# Designing a minibinder against a Vagococcus DUF3284 protein

The most distinctive residue of this site is a tyrosine on one of the target's helices, which the binder approaches with both its first helix and its C-terminal loop. The target is a DUF3284 domain-containing protein from Vagococcus, possibly just one domain of it, and the binder has 69 residues.

Target sequence: MKISKELNIPATYFYNKLVESVLYDVRKNTGEGINETDLEGVEYVKQFGSKDFARVTIEKLVPNTAYAYSTSTNRNNFNASYEIKQTGEQSCLVEYEEKMISHGTLQKFNDSLFQFVLGKIKKKRFIKMLEQMEESY

Starting binder: MKKLTDEEIDKLYEEYLKKEIDEVKKILSFLFSIIGIDDEDVQDEVYYDVEYEIYQQYQHAYFFFLPKN

A model of the two together, with the target as the first chain:
């Protein structure tokens, strides 16, 4: 899935909200309050829902510009990346890309209408999330 | 300047995810009906996979859902 969205917020605001969320997740799951400068390369384990554990790796962190992470679980491998570009004094372009390799039933479910509708829902909901964060500015 | 506690942050985050998961599951249930998938074990595996995917997409969005002050 690939998304490109311009937001009426500075790149620094978007990046800071993202990094604060990452630091929060790391502290919540490890008990350690690490600094932003130590985030790149961090690997930690967390519980997803009530059933499974995930191994999260912070792959790339470039101030105000980029964030990438990966998640490995029994059901899938997930990679996500953000690219952030200042476009004006109070605006930025956020480019999000995710790739998932799954061995679950969803990936084996070969209905083209189902996959098309699901893809549209995922994009719409992720864009709605970005807009909700923009509205907090 | 209201500072939220960890418990308040977690509550807002979990409420948002639950709403997203519930809404997506409703759409999937409708799609299963349209395309003729009535095997409950298949449906449940798809629901589980989609729920898992939503957790992964939103896992670093704790501070995206804070209320405006």
């Amino acid at each position: 899935m690939k998304i490109s969205k311009e937001l009426n917020i500075p790149a620094t605001y978007f990046y800071n909200k993202l990094v604060e969320s990452v630091l929060y997740d790391v502290r919540k799951n490890t008990g350690e309050g690490i600094n932003e400068t130590d985030l790149e390369g961090v690997e930690y384990v967390k519980q997803f829902g009530s059933k499974d554990f995930a191994r999260v790796t912070i792959e790339k962190l470039v101030p105000n510009t980029a964030y990438a992470y990966s998640t490995s679980t029994n059901r899938n491998n997930f990679n996500a990346s953000y690219e952030i570009k200042q476009t004006g004094e109070q605006s930025c372009l956020v480019e999000y890309e995710e790739k998932m390799i799954s061995h679950g039933t969803l990936q084996k479910f070969n209905d083209s209408l189902f996959q098309f509708v699901l893809g549209k829902i995922k994009k719409k909901r992720f864009i709605k999330m970005l807009e909700q964060m923009e509205e907090s500015y | 300047m209201k500072k939220l506690t960890d418990e308040e942050i977690d509550k807002l985050y979990e409420e948002y995810l639950k709403k997203e998961i519930d809404e997506v599951k409703k759409i999937l249930s409708f799609l299963f009906s349209i395309i003729g998938i009535d095997d409950e074990d298949v449906q449940d595996e798809v629901y589980y996979d989609v729920e898992y995917e939503i957790y992964q997409q939103y896992q670093h969005a704790y501070f995206f859902f804070l209320p405006k002050n």

That tyrosine is the target's Y24. The binder's first helix also runs along target R125, I121 and F114, while its second helix lies against the target's strands. All structures and outcomes here come from computer prediction, and none has been tested experimentally.

## The second helix and the loop after it

Round 1 tries Q57→Y in the binder's second helix, where the glutamine hydrogen-bonds to target E98. Following this substitution, the binder is predicted to hold the target about as tightly as the starting design. The tyrosine leaves E98 and rests against target F126 and M129, so a nonpolar contact probably just pays for the lost polar one. The starting design stays.

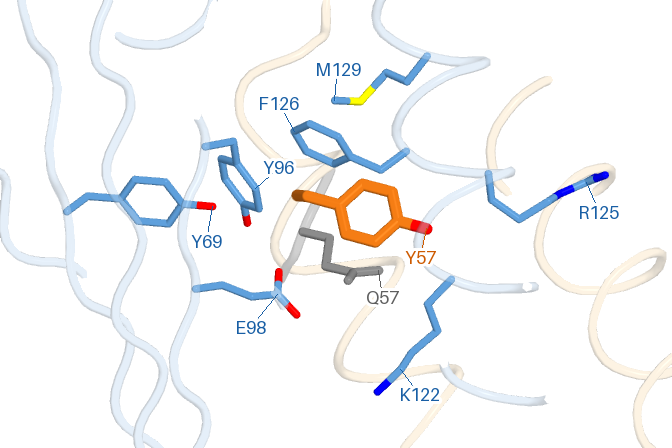
Q57→Y near target E98, F126 and M129, with the old side chain gray, the new one orange and target residues blue. Here and below, any dashes link polar atoms that lie close in one sampled model; some don't hold up in repeat predictions, and the text doesn't count them.

Round 2 combines E45→D + Y62→F. Binder E45, in the second helix, forms a salt bridge with target R75 and touches T105. Binder Y62, in the loop, lies against target S21, Y24 and D25 and hydrogen-bonds to D25. When the pair is introduced, predicted binding holds steady. The shorter aspartate loses T105 but still reaches R75, and the phenylalanine keeps the ring contacts without the D25 bond. The lost contacts appear dispensable, and neither substitution is kept.

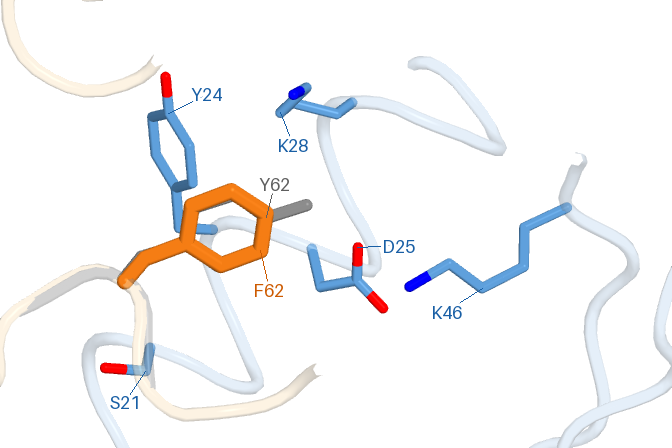
Y62→F with target S21, Y24 and D25.

Round 3 tests V46→W + Y62→K, replacing a second-helix valine that touches target F114 and the same loop tyrosine beside target Y24 and D25. The pair is worth a look because, despite its bold chemistry, it doesn't move predicted binding. The tryptophan spreads across target L106, F109, F114 and L118. The lysine keeps Y24 and the backbone hydrogen bond to S21 but loses D25. A gain may be cancelling a loss, or both positions may be tolerant. Both are dropped.

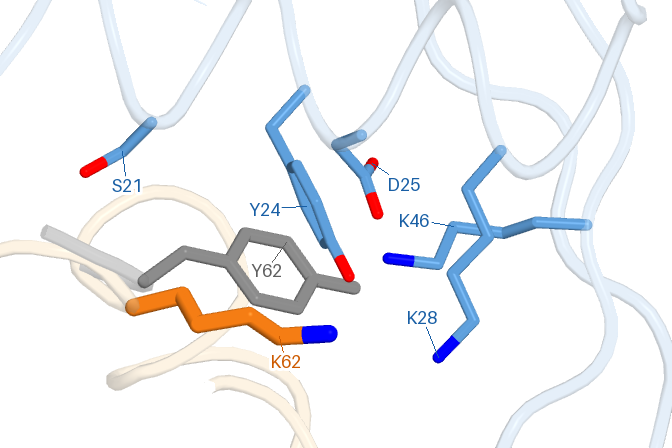
Y62→K with target S21, Y24 and D25.

Round 4 makes Q59→L at the start of the loop, where the glutamine hydrogen-bonds to target K46 and T71 and touches F48 and Y69. With leucine there, the binder is expected to bind as tightly as the best design so far. The new side chain nestles among target K46, F48, V56 and Y69, while binder Q56 and Y62 pick up the bonds to T71 and K46. That handover may explain the tie, and the glutamine stays.

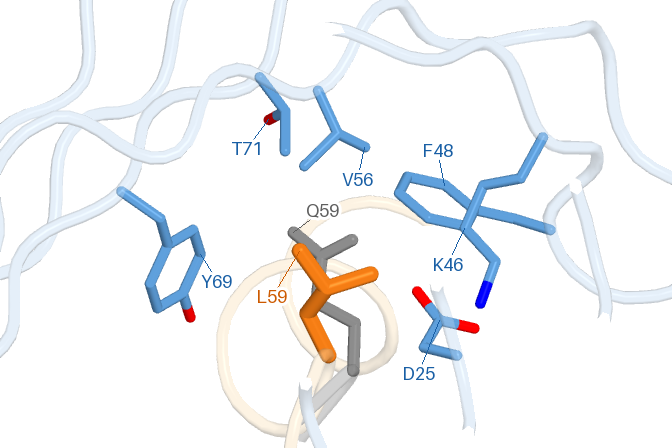
Q59→L among target K46, F48, V56, Y69 and T71.

Round 5 brings D49→E + H60→K. Binder D49, in the second helix, pairs with target R75 and hydrogen-bonds to the backbone of T105 and L106. Binder H60 sits against target V22 and Y69 and hydrogen-bonds to D25, Y44 and Y67. With these substitutions, predicted binding declines, so they are discarded.

The glutamate keeps R75 but trades the backbone bonds for one to target S102. The lysine forms a salt bridge with target D25, yet loses the Y67 bond and brings its positive charge near target K46. Both original residues seem closely fitted to their polar partners, and either replacement could be responsible.

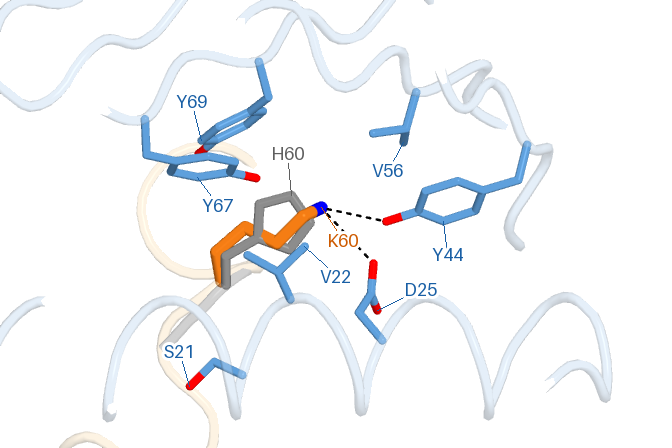
H60→K among target V22, D25, Y44, Y67 and Y69.

## The target's charged side chains

Round 6 shortens a first-helix acid with E23→D. The original glutamate lies along target R125 and forms a salt bridge with it. This substitution leaves predicted binding where it was. Aspartate retains the salt bridge without the side-by-side contact, suggesting that the extra length adds little. It is not carried forward.

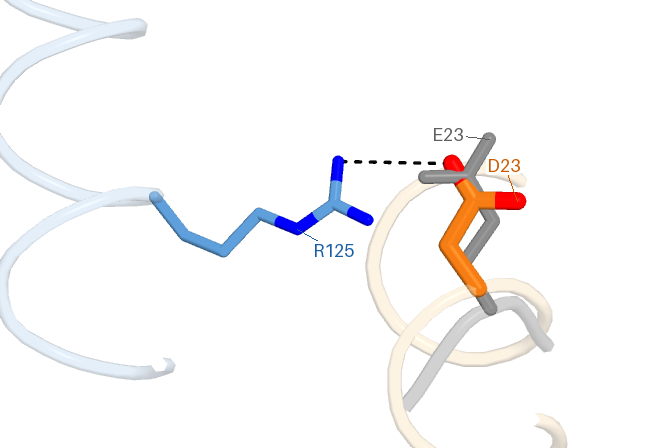
E23→D beside target R125.

Round 7 pairs I37→T + E53→H. Binder I37, between the helices, touches target F109, and binder E53, in the second helix, touches target M100 and forms a salt bridge with K122. Following both substitutions, modelled affinity matches that of the best design so far. The threonine only grazes F109, while the histidine meets target F78 and hydrogen-bonds to E98 and K122. Those bonds plausibly stand in for the salt bridge. Neither change is kept.

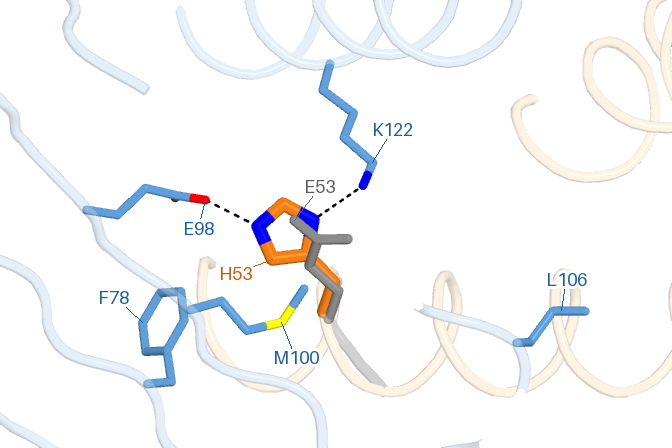
E53→H near target F78, E98, M100 and K122.

Round 8 tries Q59→E, returning to the loop glutamine that hydrogen-bonds to target K46 and T71. When it goes in, computed binding is essentially unchanged. The glutamate makes a salt bridge with K46 but also sits near the negative charge of target D25, and the two effects may cancel. As with leucine, neighbouring binder residues bond to T71 and K46, so this position looks forgiving. The glutamine again stays.

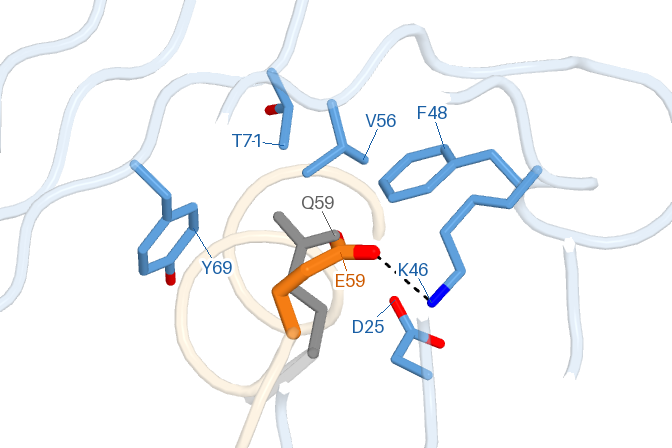
Q59→E with target D25, K46, Y69 and T71.

Round 9 makes Q57→R, replacing the second-helix glutamine that hydrogen-bonds to target E98. This one is worth a look because it improves predicted binding, and it becomes the best design so far. The arginine forms a salt bridge with E98 and lies against target M1, K122 and F126.

Tyrosine here reached F126 but gave up E98, whereas arginine has both the length and the charge to engage the two together. That probably outweighs the cost of sitting near the positive K122.

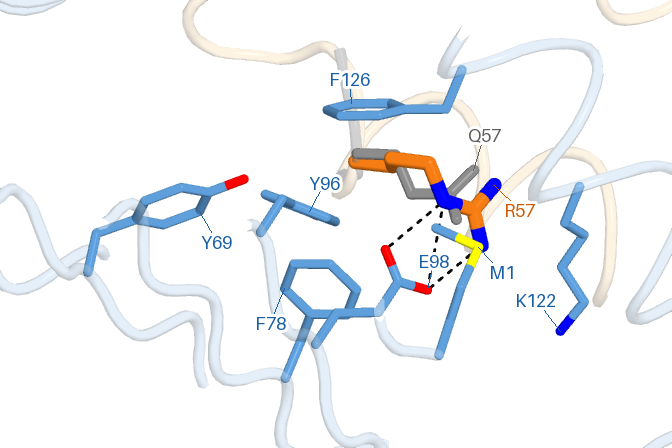
Q57→R among target M1, E98, K122 and F126.

## The first helix

Round 10 adds Y16→F + K19→E to the R57 design. Binder Y16 now touches target M129, and binder K19 has no consistent partner. Following these substitutions, the binder is predicted to bind about as tightly as before. The phenylalanine keeps M129, and the glutamate only brushes target R125. An opposite charge probably offers little without a close approach. The pair is set aside.

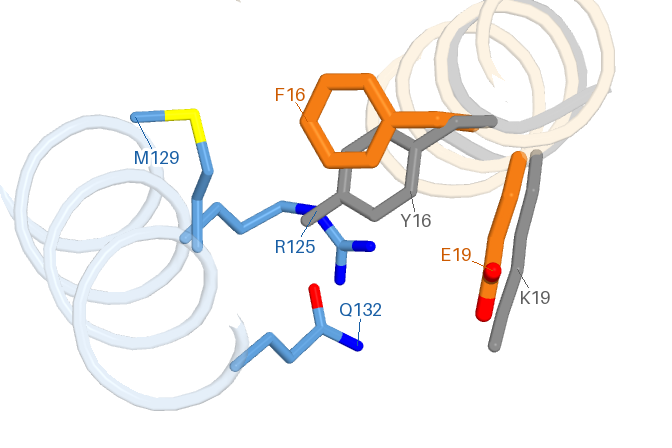
Y16→F + K19→E near target R125, M129 and Q132.

Round 11 tests Y16→F + E20→S, changing the same tyrosine on target M129 and a binder glutamate that forms a salt bridge with target R125. When these enter the best design so far, predicted binding improves, and both are carried forward alongside R57.

The phenylalanine now touches R125 as well as M129, the serine hydrogen-bonds to R125, and binder E23 supplies the salt bridge. The smaller serine may let the arginine settle against the ring. Y16→F brought no gain with its previous partner, but E20→S is never tested alone, so the credit belongs to the pair.

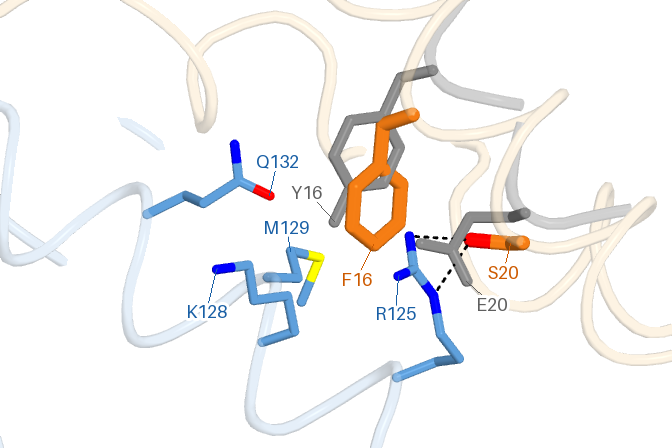
Y16→F + E20→S near target R125, K128, M129 and Q132.

## The loop's phenylalanines and contacts along the helices

Round 12 combines Y52→I + F64→L. Binder Y52, in the second helix, touches target F48, D52, T73 and R75. Binder F64, in the loop, sits among target F14, L18, M129 and M133, with a backbone hydrogen bond to M133. This pair sharply impairs predicted binding and is dropped.

The isoleucine retains only F48 and D52. The leucine touches just M129 and Q132, and binder F16 also loses R125 and M129. Leaving the hydrophobic pocket empty is a likely cost, though this round cannot separate the substitutions.

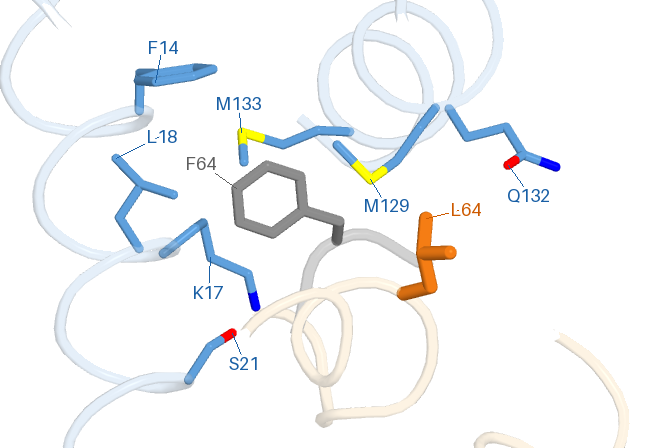
F64→L with target F14, L18, M129, Q132 and M133.

Round 13 makes F63→Y in the loop, where the ring lies against target E20, S21 and Y24 and the backbone bonds to S21. Following this substitution, expected affinity is level with the best design so far. Tyrosine reproduces those contacts, and its hydroxyl finds no target partner, which probably explains the tie. The phenylalanine stays.

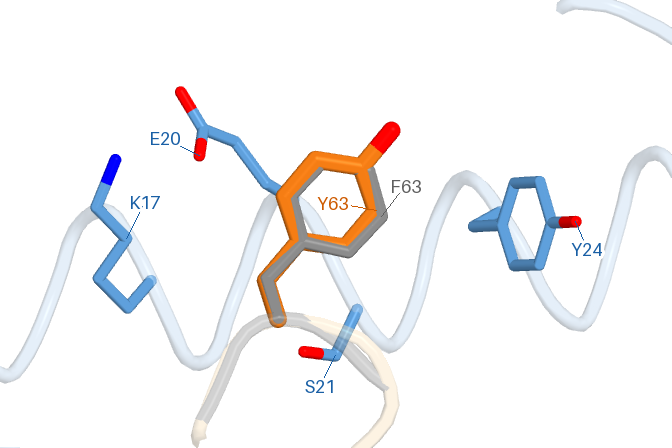
F63→Y beside target E20, S21 and Y24.

Round 14 tries F64→R, replacing the ring held among target F14, L18, M129 and M133. With arginine introduced, predicted binding falls steeply, and the change is discarded. The new side chain contacts only target Q132, as might be expected of a charge that is costly to bury. Binder F63 takes up contacts with M129 and M133, apparently without making up the loss, and binder F16 again loses its partners.

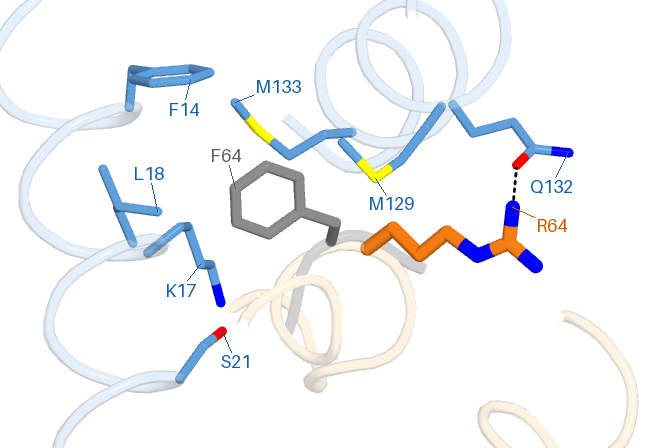
F64→R with target F14, L18, M129, Q132 and M133.

Round 15 pairs I35→K + F64→L, changing a first-helix isoleucine that touches target F114 along with the same pocket phenylalanine. The combination weakens predicted binding, though less severely than in rounds 12 and 14, and is not kept. The lysine retains F114 and adds a salt bridge with target D111, which may soften the loss. The leucine again reaches only target M129 and Q132.

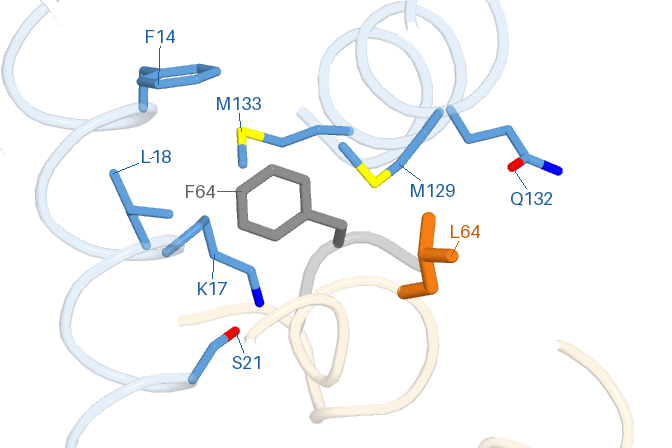
F64→L near target F14, L18, M129 and Q132.

Round 16 tests F64→L alone, removing the ring from target F14, L18, M129 and M133. Following this substitution, the binder is predicted to bind far less tightly, so F64 stays. Once more the leucine misses F14, L18 and M133, the backbone bond disappears, and binder F16 loses contact.

This substitution is therefore enough to account for a drop like that of round 12, leaving the effect of Y52→I unknown. Since leucine and arginine both fare badly, the pocket seems to need the size and shape of an aromatic ring, beyond simple hydrophobicity.

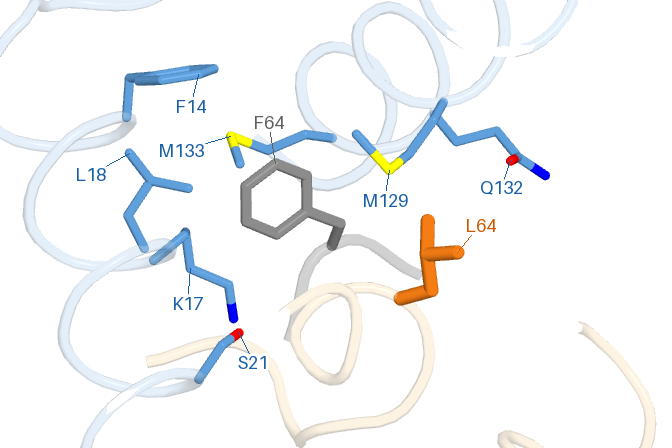
F64→L with target F14, K17, L18, M129 and M133.

## The whole interface

The best design overall comes from round 11 and carries Y16→F + E20→S + Q57→R. It is predicted to bind far better than the start, with a confidently modelled interface.

Final binder: MKKLTDEEIDKLYEEFLKKSIDEVKKILSFLFSIIGIDDEDVQDEVYYDVEYEIYQRYQHAYFFFLPKN

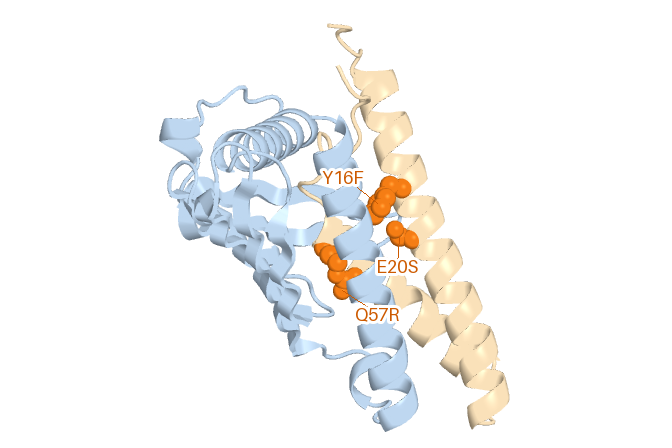
The final complex, with the target pale blue, the binder pale orange and the substituted side chains as orange spheres.

The predictions favor, above all, phenylalanine at binder position 64, filling the pocket of target F14, L18, M129 and M133. They also favor arginine at binder 57, reaching target E98 and F126, and binder F16 with S20 around target R125. Binder L28, L31 and F32 cover target F114 with hydrophobic side chains, though none is varied here.

Binder positions 59 and 62 appear to accept varied chemistry, while 23 takes either acid and 63 either phenylalanine or tyrosine. The predictions argue against leucine or arginine at 64, and against swapping the closely hydrogen-bonded D49 and H60 together for longer, charged side chains.